The binder, a nanobody (VHH), covers a surface of helices and adjoining loops where aromatic and aliphatic side chains lie among charged ones. This surface belongs to a bifunctional DNA-binding transcriptional repressor/NMN adenylyltransferase from Neisseriales, and the sequence used may represent a single domain.

Target: MRKIAIVGPESSGKTTLAQDLAQRLACPWVAEYVREYFAARADASYDLQDIIEIARGQLAAEHAAPASTDLVCDTNGLVCKIWAEVRFGVCPPELATLWPAANYALHVLVRPDIPWEPDPLRENPTDRDWLFGLYATALDAAGVPWISVGGSRSERVDAVLAALQH

Starting nanobody: EVQLVESGGGLVQPGGSLRLSCAASGSISNIDIMAWYRQAPGKGRELVAGIFGSGRTMYADSVKGRFTISRDNAKNTLYLQMNSLRPEDTAVYYCAFLIRRPGTFDLDRYWGQGTLVTVSS

Computed backbone of the complex, before any changes:
Amino acid sequence: MRKIAIVGPESSGKTTLAQDLAQRLACPWVAEYVREYFAARADASYDLQDIIEIARGQLAAEHAAPASTDLVCDTNGLVCKIWAEVRFGVCPPELATLWPAANYALHVLVRPDIPWEPDPLRENPTDRDWLFGLYATALDAAGVPWISVGGSRSERVDAVLAALQH
Amino acid sequence: EVQLVESGGGLVQPGGSLRLSCAASGSISNIDIMAWYRQAPGKGRELVAGIFGSGRTMYADSVKGRFTISRDNAKNTLYLQMNSLRPEDTAVYYCAFLIRRPGTFDLDRYWGQGTLVTVSS
């Protein structure tokens, strides 16, 4: 059983990829808990404790999923770590434990929609997006398997499936 | 639909100053990040400066101390004050607004069309 996390800072089709991948792998998927968290609130503002609670809810949703199959996670605690650092300049130790990075077989980082000039020797555009770079840096620091994906829906799914065949 | 229009670019001598503006058309609320990016010829688009909804700012190391990002909420306008300009600052400058999709952490990024800044003697 493998957990695959779909992460990224933007509406870059993460949920669509999670659903498409889960269908191709014939496995369940876990939706973003943050949507449920804010649905019960009149105000979309949040503090650091809200981020911690969202991370707990997201991890709890993963634990409630069937253990007998692969699992696709539409985000995980990494998003909460990044937003705590961006908004408040800190990542408390308790929040760090809510992203057990080694428990995922693969993190899939969805590239932001930034125009890029065609060129066979082009620089990697992800080196130029601060938010994307924060995700990539955190994944590198954690020492876990990850890839970035872009392009069409089918290209994204195919890239993930290819990475999983290793 | 959100449309962003940059202005204030032009030709300036090294050591000079320019002030870029980015005006949004349409009603925009709950902007999480406003930012300036730049793209030099043959290079990728890179972050120059950002300002969070909280008012916290950040800058690329190459522009720290020379550039100042600011916003005017009443005018729905983002600014970039560029001082002590160098030839390596020559680029097309783009503003970007990153607006959080309600009920998620996801951001929708909106781009302007760009304004050219040329720094040469």

All structures and outcomes here are computed predictions, untested by experiment. Numbering runs sequentially along each chain and follows no antibody scheme. Every change is in the binder, and each variant is built on and compared with the working design, the best so far.

## Variant 1: L107N

L107N puts a polar amide in place of a CDR3 leucine. The starting design cannot be placed reliably on the target, so its residues have no assignable partners. Predicted binding is essentially unchanged, the placement stays uncertain, and the change is not kept.

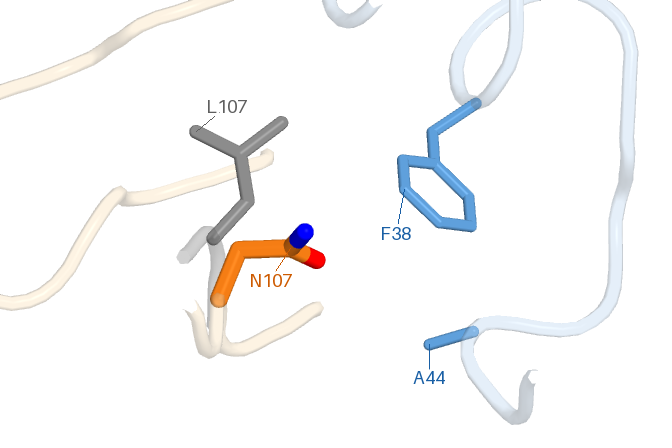
L107N near target F38 and A44, with the old side chain in gray, the new one in orange and target residues in blue. Here and below, any dashes link polar atoms that lie close in one sampled model; a bond that most other predictions lack is treated as absent in the text.

## Variant 2: G103V

G103V gives a flexible CDR3 glycine a branched side chain. It is predicted to be tolerated, but brings neither a clear gain nor a defined pose and is set aside.

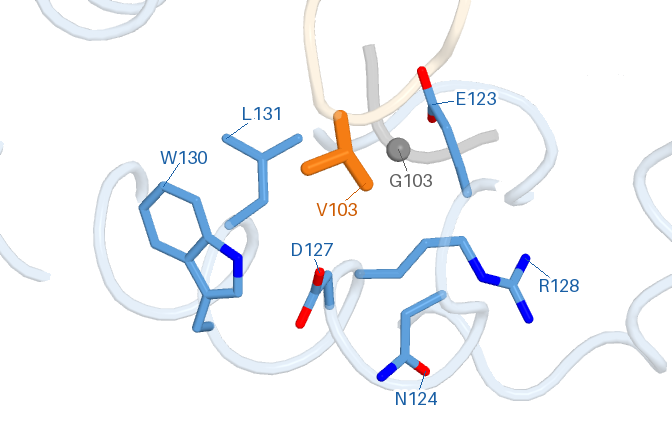
G103V with target D127, R128, W130 and L131.

## Variant 3: G103L/F105Y/D106G

These CDR3 changes add bulk at 103, add a hydroxyl at 105 and remove the acid at 106. The variant scores below the starting design, and no dependable contacts are available to explain why.

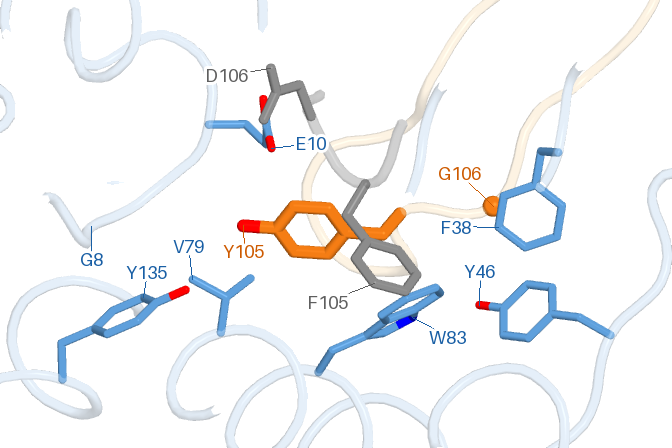
F105Y and D106G with target E10, F38, Y46, V79 and W83.

## Variant 4: D106Y

D106Y alone exchanges the CDR3 aspartate for a large aromatic residue. Predicted binding is reduced. The pose remains unresolved, but the result suggests that the charge or small size of aspartate is useful.

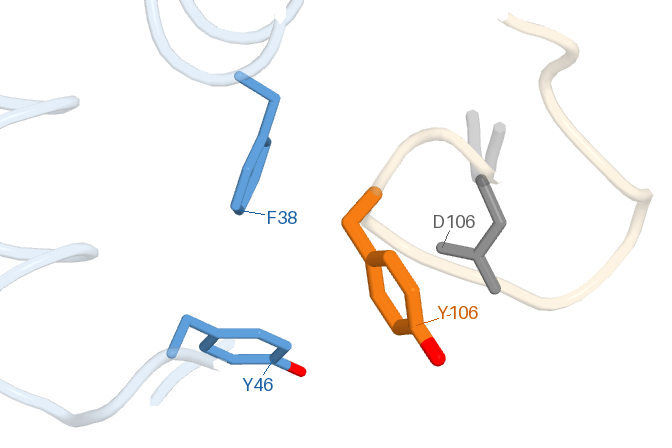
D106Y with target F38 and Y46.

## Variant 5: I33L/T104F/F105G

I33L alters side-chain branching in CDR1, while T104F/F105G moves the CDR3 phenyl ring back one position. The combination is predicted to be damaging. Without a settled pose, the loss has no structural explanation.

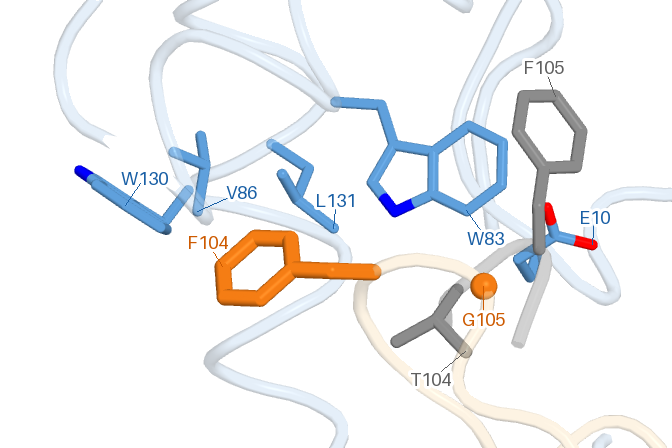
T104F and F105G with target E10, W83, V86, W130 and L131.

## Variant 6: T104Q/F105I

T104Q/F105I lengthens a polar CDR3 residue and makes its aromatic neighbor aliphatic. The variant scores about level with the starting design, still lacks a reliable placement, and is not adopted.

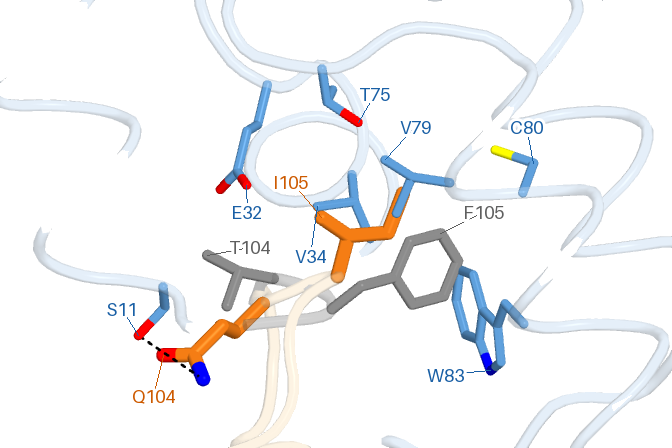
T104Q and F105I with target S11, E32, V34, V79 and W83.

## Variant 7: D32E/L107I

D32E extends a CDR1 acid, and L107I swaps the CDR3 leucine for its isomer. Predicted binding is reduced. Both changes are conservative, and the uncertain model cannot show which is responsible.

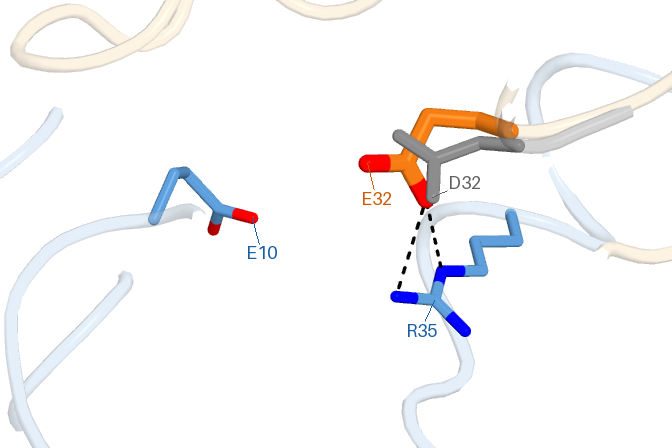
Binder change D32E with target E10 and R35.

## Variant 8: F105L/D106G

F105L/D106G removes a ring and a charge from CDR3. The pair is predicted to be damaging, again without a defined pose. Loss of D106, shared with variants 3 and 4, is a plausible cause.

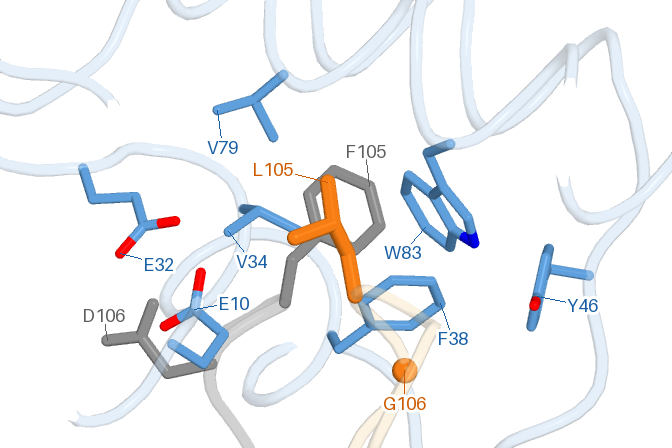
F105L and D106G with target E32, V34, F38, Y46 and W83.

## Variant 9: G53H

G53H adds an imidazole ring in CDR2, where the glycine has no known partner. Predicted binding is improved, and this variant becomes the working design.

The complex now has a credible pose, in which H53 rests against target R87 and hydrogen-bonds to its backbone. A side chain able to do both probably anchors the loop in a way glycine cannot.

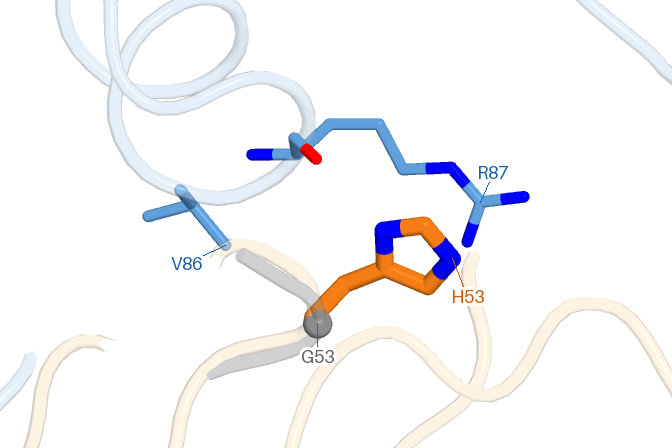
G53H with target V86 and R87.

## Variant 10: L107Y

L107Y replaces the CDR3 leucine, which in this pose lies against target L131. The variant scores far above the working design and takes its place.

Y107 has the same partner, so the contacts alone do not explain the size of the gain. The broader ring may cover this hydrophobic spot more fully. Asparagine and isoleucine, tried before the pose was defined, offer only a loose comparison.

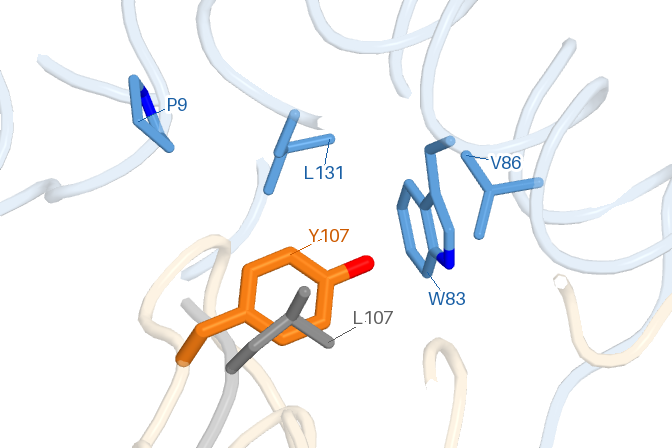
L107Y with target P9, W83, V86 and L131.

## Variant 11: R56N/D106E

R56N replaces a CDR2 arginine that only grazes target W130. D106E lengthens the CDR3 aspartate that sits against target S11 and forms a salt bridge with target R35. Together they are predicted to be severely damaging and are dropped.

The pose shifts: E106 meets target Y46, N56 brushes target W29 and A31, and binder D32 leaves target V86. Since glutamate keeps the charge, side-chain length may matter at 106, although R56N could also contribute.

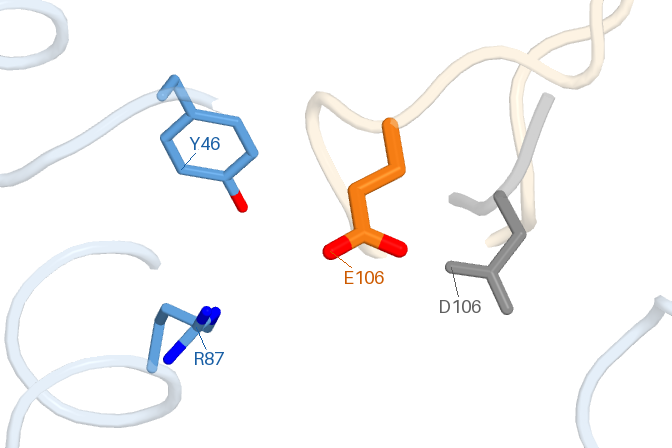
D106E with target Y46 and R87.

## Variant 12: H53V/R100D/G103S

H53V removes the CDR2 histidine that engages target R87. In CDR3, R100D reverses the charge of a residue lying against target W83, and G103S enlarges a glycine at the fringe of target V34, R35, F38 and A44. Predicted binding is sharply reduced, and the working design stands.

The variant has no dependable pose. Losing H53, which first brought one, is a likely factor, but the three effects cannot be separated.

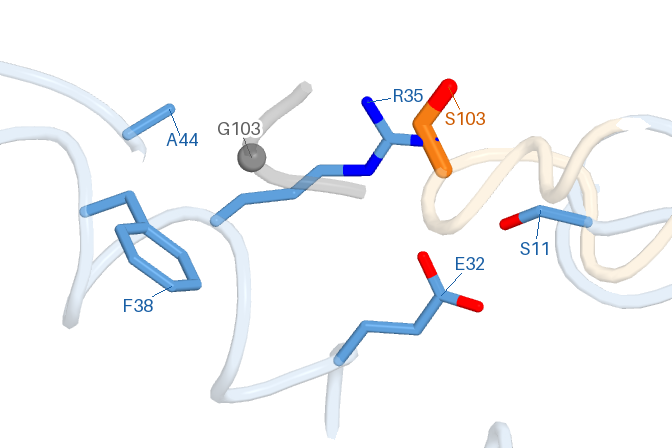
G103S with target S11, E32, R35, F38 and A44.

## Variant 13: F52L/F105H

F52L shrinks a CDR2 residue that contacts target V86, W130 and L134. F105H changes the CDR3 ring lodged among target E32, V34, T75, V79, C80 and W83. The pair is predicted to be advantageous and is carried forward.

L52 retains target V86, and H105 retains target E32, V34, V79 and W83. Binder N30 gains packing and a backbone hydrogen bond with target R87, and framework L47 reaches target D129, while binder D32 loses target V86. A polar ring may suit a hydrophobic pocket bordered by an acid, though the gain could equally come from L52.

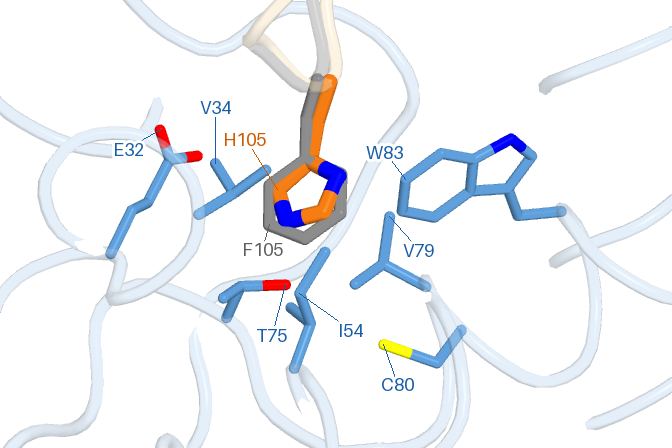
F105H with target E32, V34, T75, V79, C80 and W83.

## Variant 14: R100T

R100T shortens and neutralizes the CDR3 arginine that leans on target W83. The variant scores below the working design and is discarded.

T100 only skims target Y46, W83 and R87. Binder N30 loses a hydrogen bond to target R87, and H53 loses its packing there and its backbone bond to target V86. New contacts, including a salt bridge from D106 to target K14, do not compensate. Arginine's reach probably both covers the tryptophan and supports the neighboring loops.

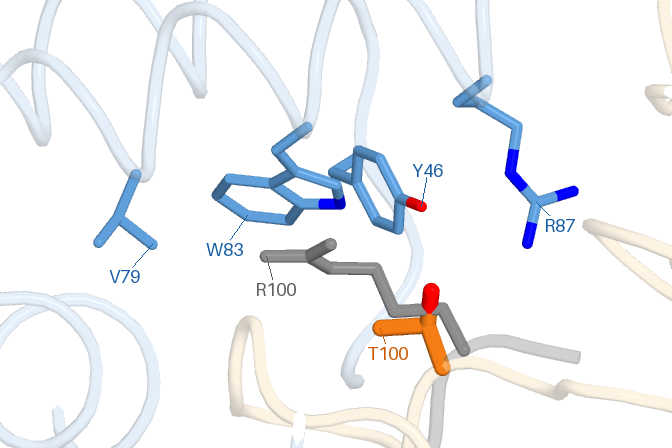
R100T with target Y46, V79, W83 and R87.

## Variant 15: I31T/T57K/M58Y

I31T alters a CDR1 residue in marginal contact with target R87. In CDR2, T57K replaces a residue with no stable partner, and M58Y replaces a methionine resting on target W130. Predicted binding is improved, and all three changes are kept.

Y58 lies against target W130, K57 touches it lightly, and T31 makes no lasting contact. Binder I33 now meets the same tryptophan, while framework Y37 hydrogen-bonds to its backbone and contacts target D129. Binder L47 loses target D129, and H53 loses its backbone bond to target V86. Fuller enclosure of the tryptophan may explain the gain, which belongs to the set as a whole.

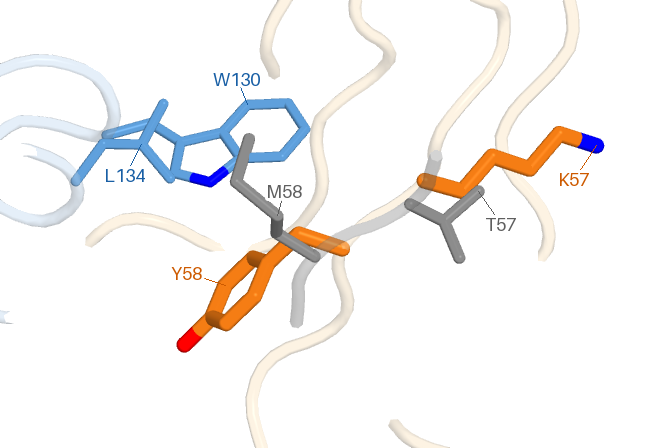
T57K and M58Y with target W130 and L134.

## Variant 16: H105L

H105L puts an aliphatic side chain in place of the CDR3 histidine that contacts target E32, V34, T75, V79 and W83. The change is predicted to be damaging and is not retained.

L105 keeps all these partners except target E32. Binder I33 and Y37 lose interactions with target W130, and D106 loses its hydrogen bond to the backbone of target S11, despite new contacts elsewhere. The pocket appears to prefer histidine's flat, polar ring to leucine, perhaps because of the adjacent acid.

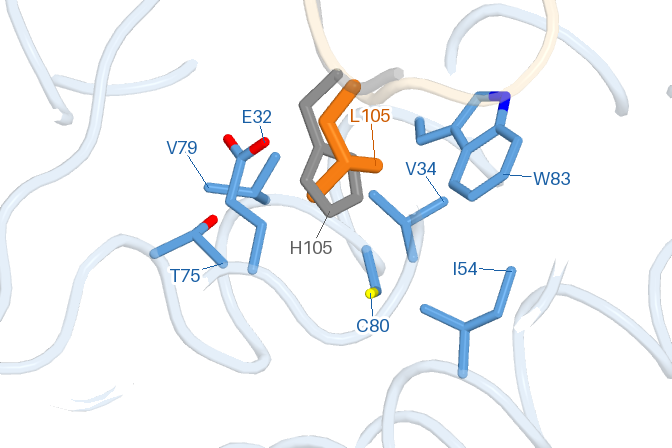
H105L with target E32, V34, T75, V79 and W83.

## What the target favors

The best design overall is variant 15, which carries I31T/F52L/G53H/T57K/M58Y/F105H/L107Y. It scores far above the start and has a confidently predicted interface.

Final nanobody: EVQLVESGGGLVQPGGSLRLSCAASGSISNTDIMAWYRQAPGKGRELVAGILHSGRKYYADSVKGRFTISRDNAKNTLYLQMNSLRPEDTAVYYCAFLIRRPGTHDYDRYWGQGTLVTVSS

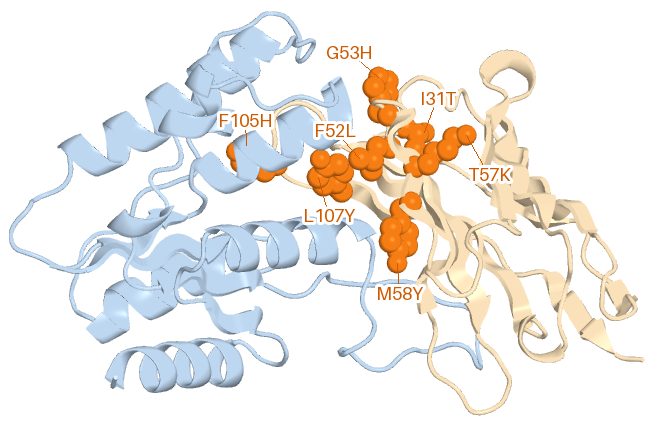
The final complex, with the target in pale blue, the binder in pale orange and side chains that differ from the start as orange spheres.

The predictions favor broad hydrophobic and aromatic cover over target V86, W130 and L131. Tyrosine at binder position 107 has the clearest support, with I33, L47, L52, Y58 and L98 completing the patch. Around target R87, they favor histidine at 53, accompanied by hydrogen bonds from binder N30 and a salt bridge from binder D32.

In CDR3, the preferred residues are a long arginine at 100 against target W83, histidine at 105 in the pocket beside target E32, and a short aspartate at 106 that engages target S11 and R35. Binder R109 also pairs with target E10 and D129 in the model, though no variant tests it.

Single changes argue against threonine at 100, leucine in place of histidine at 105, and tyrosine at 106. Every variant lacking D106 scores below its parent, even the one that keeps the charge. Valine at 53 and an acid at 100 also look unfavorable, though that evidence comes only from a combined change.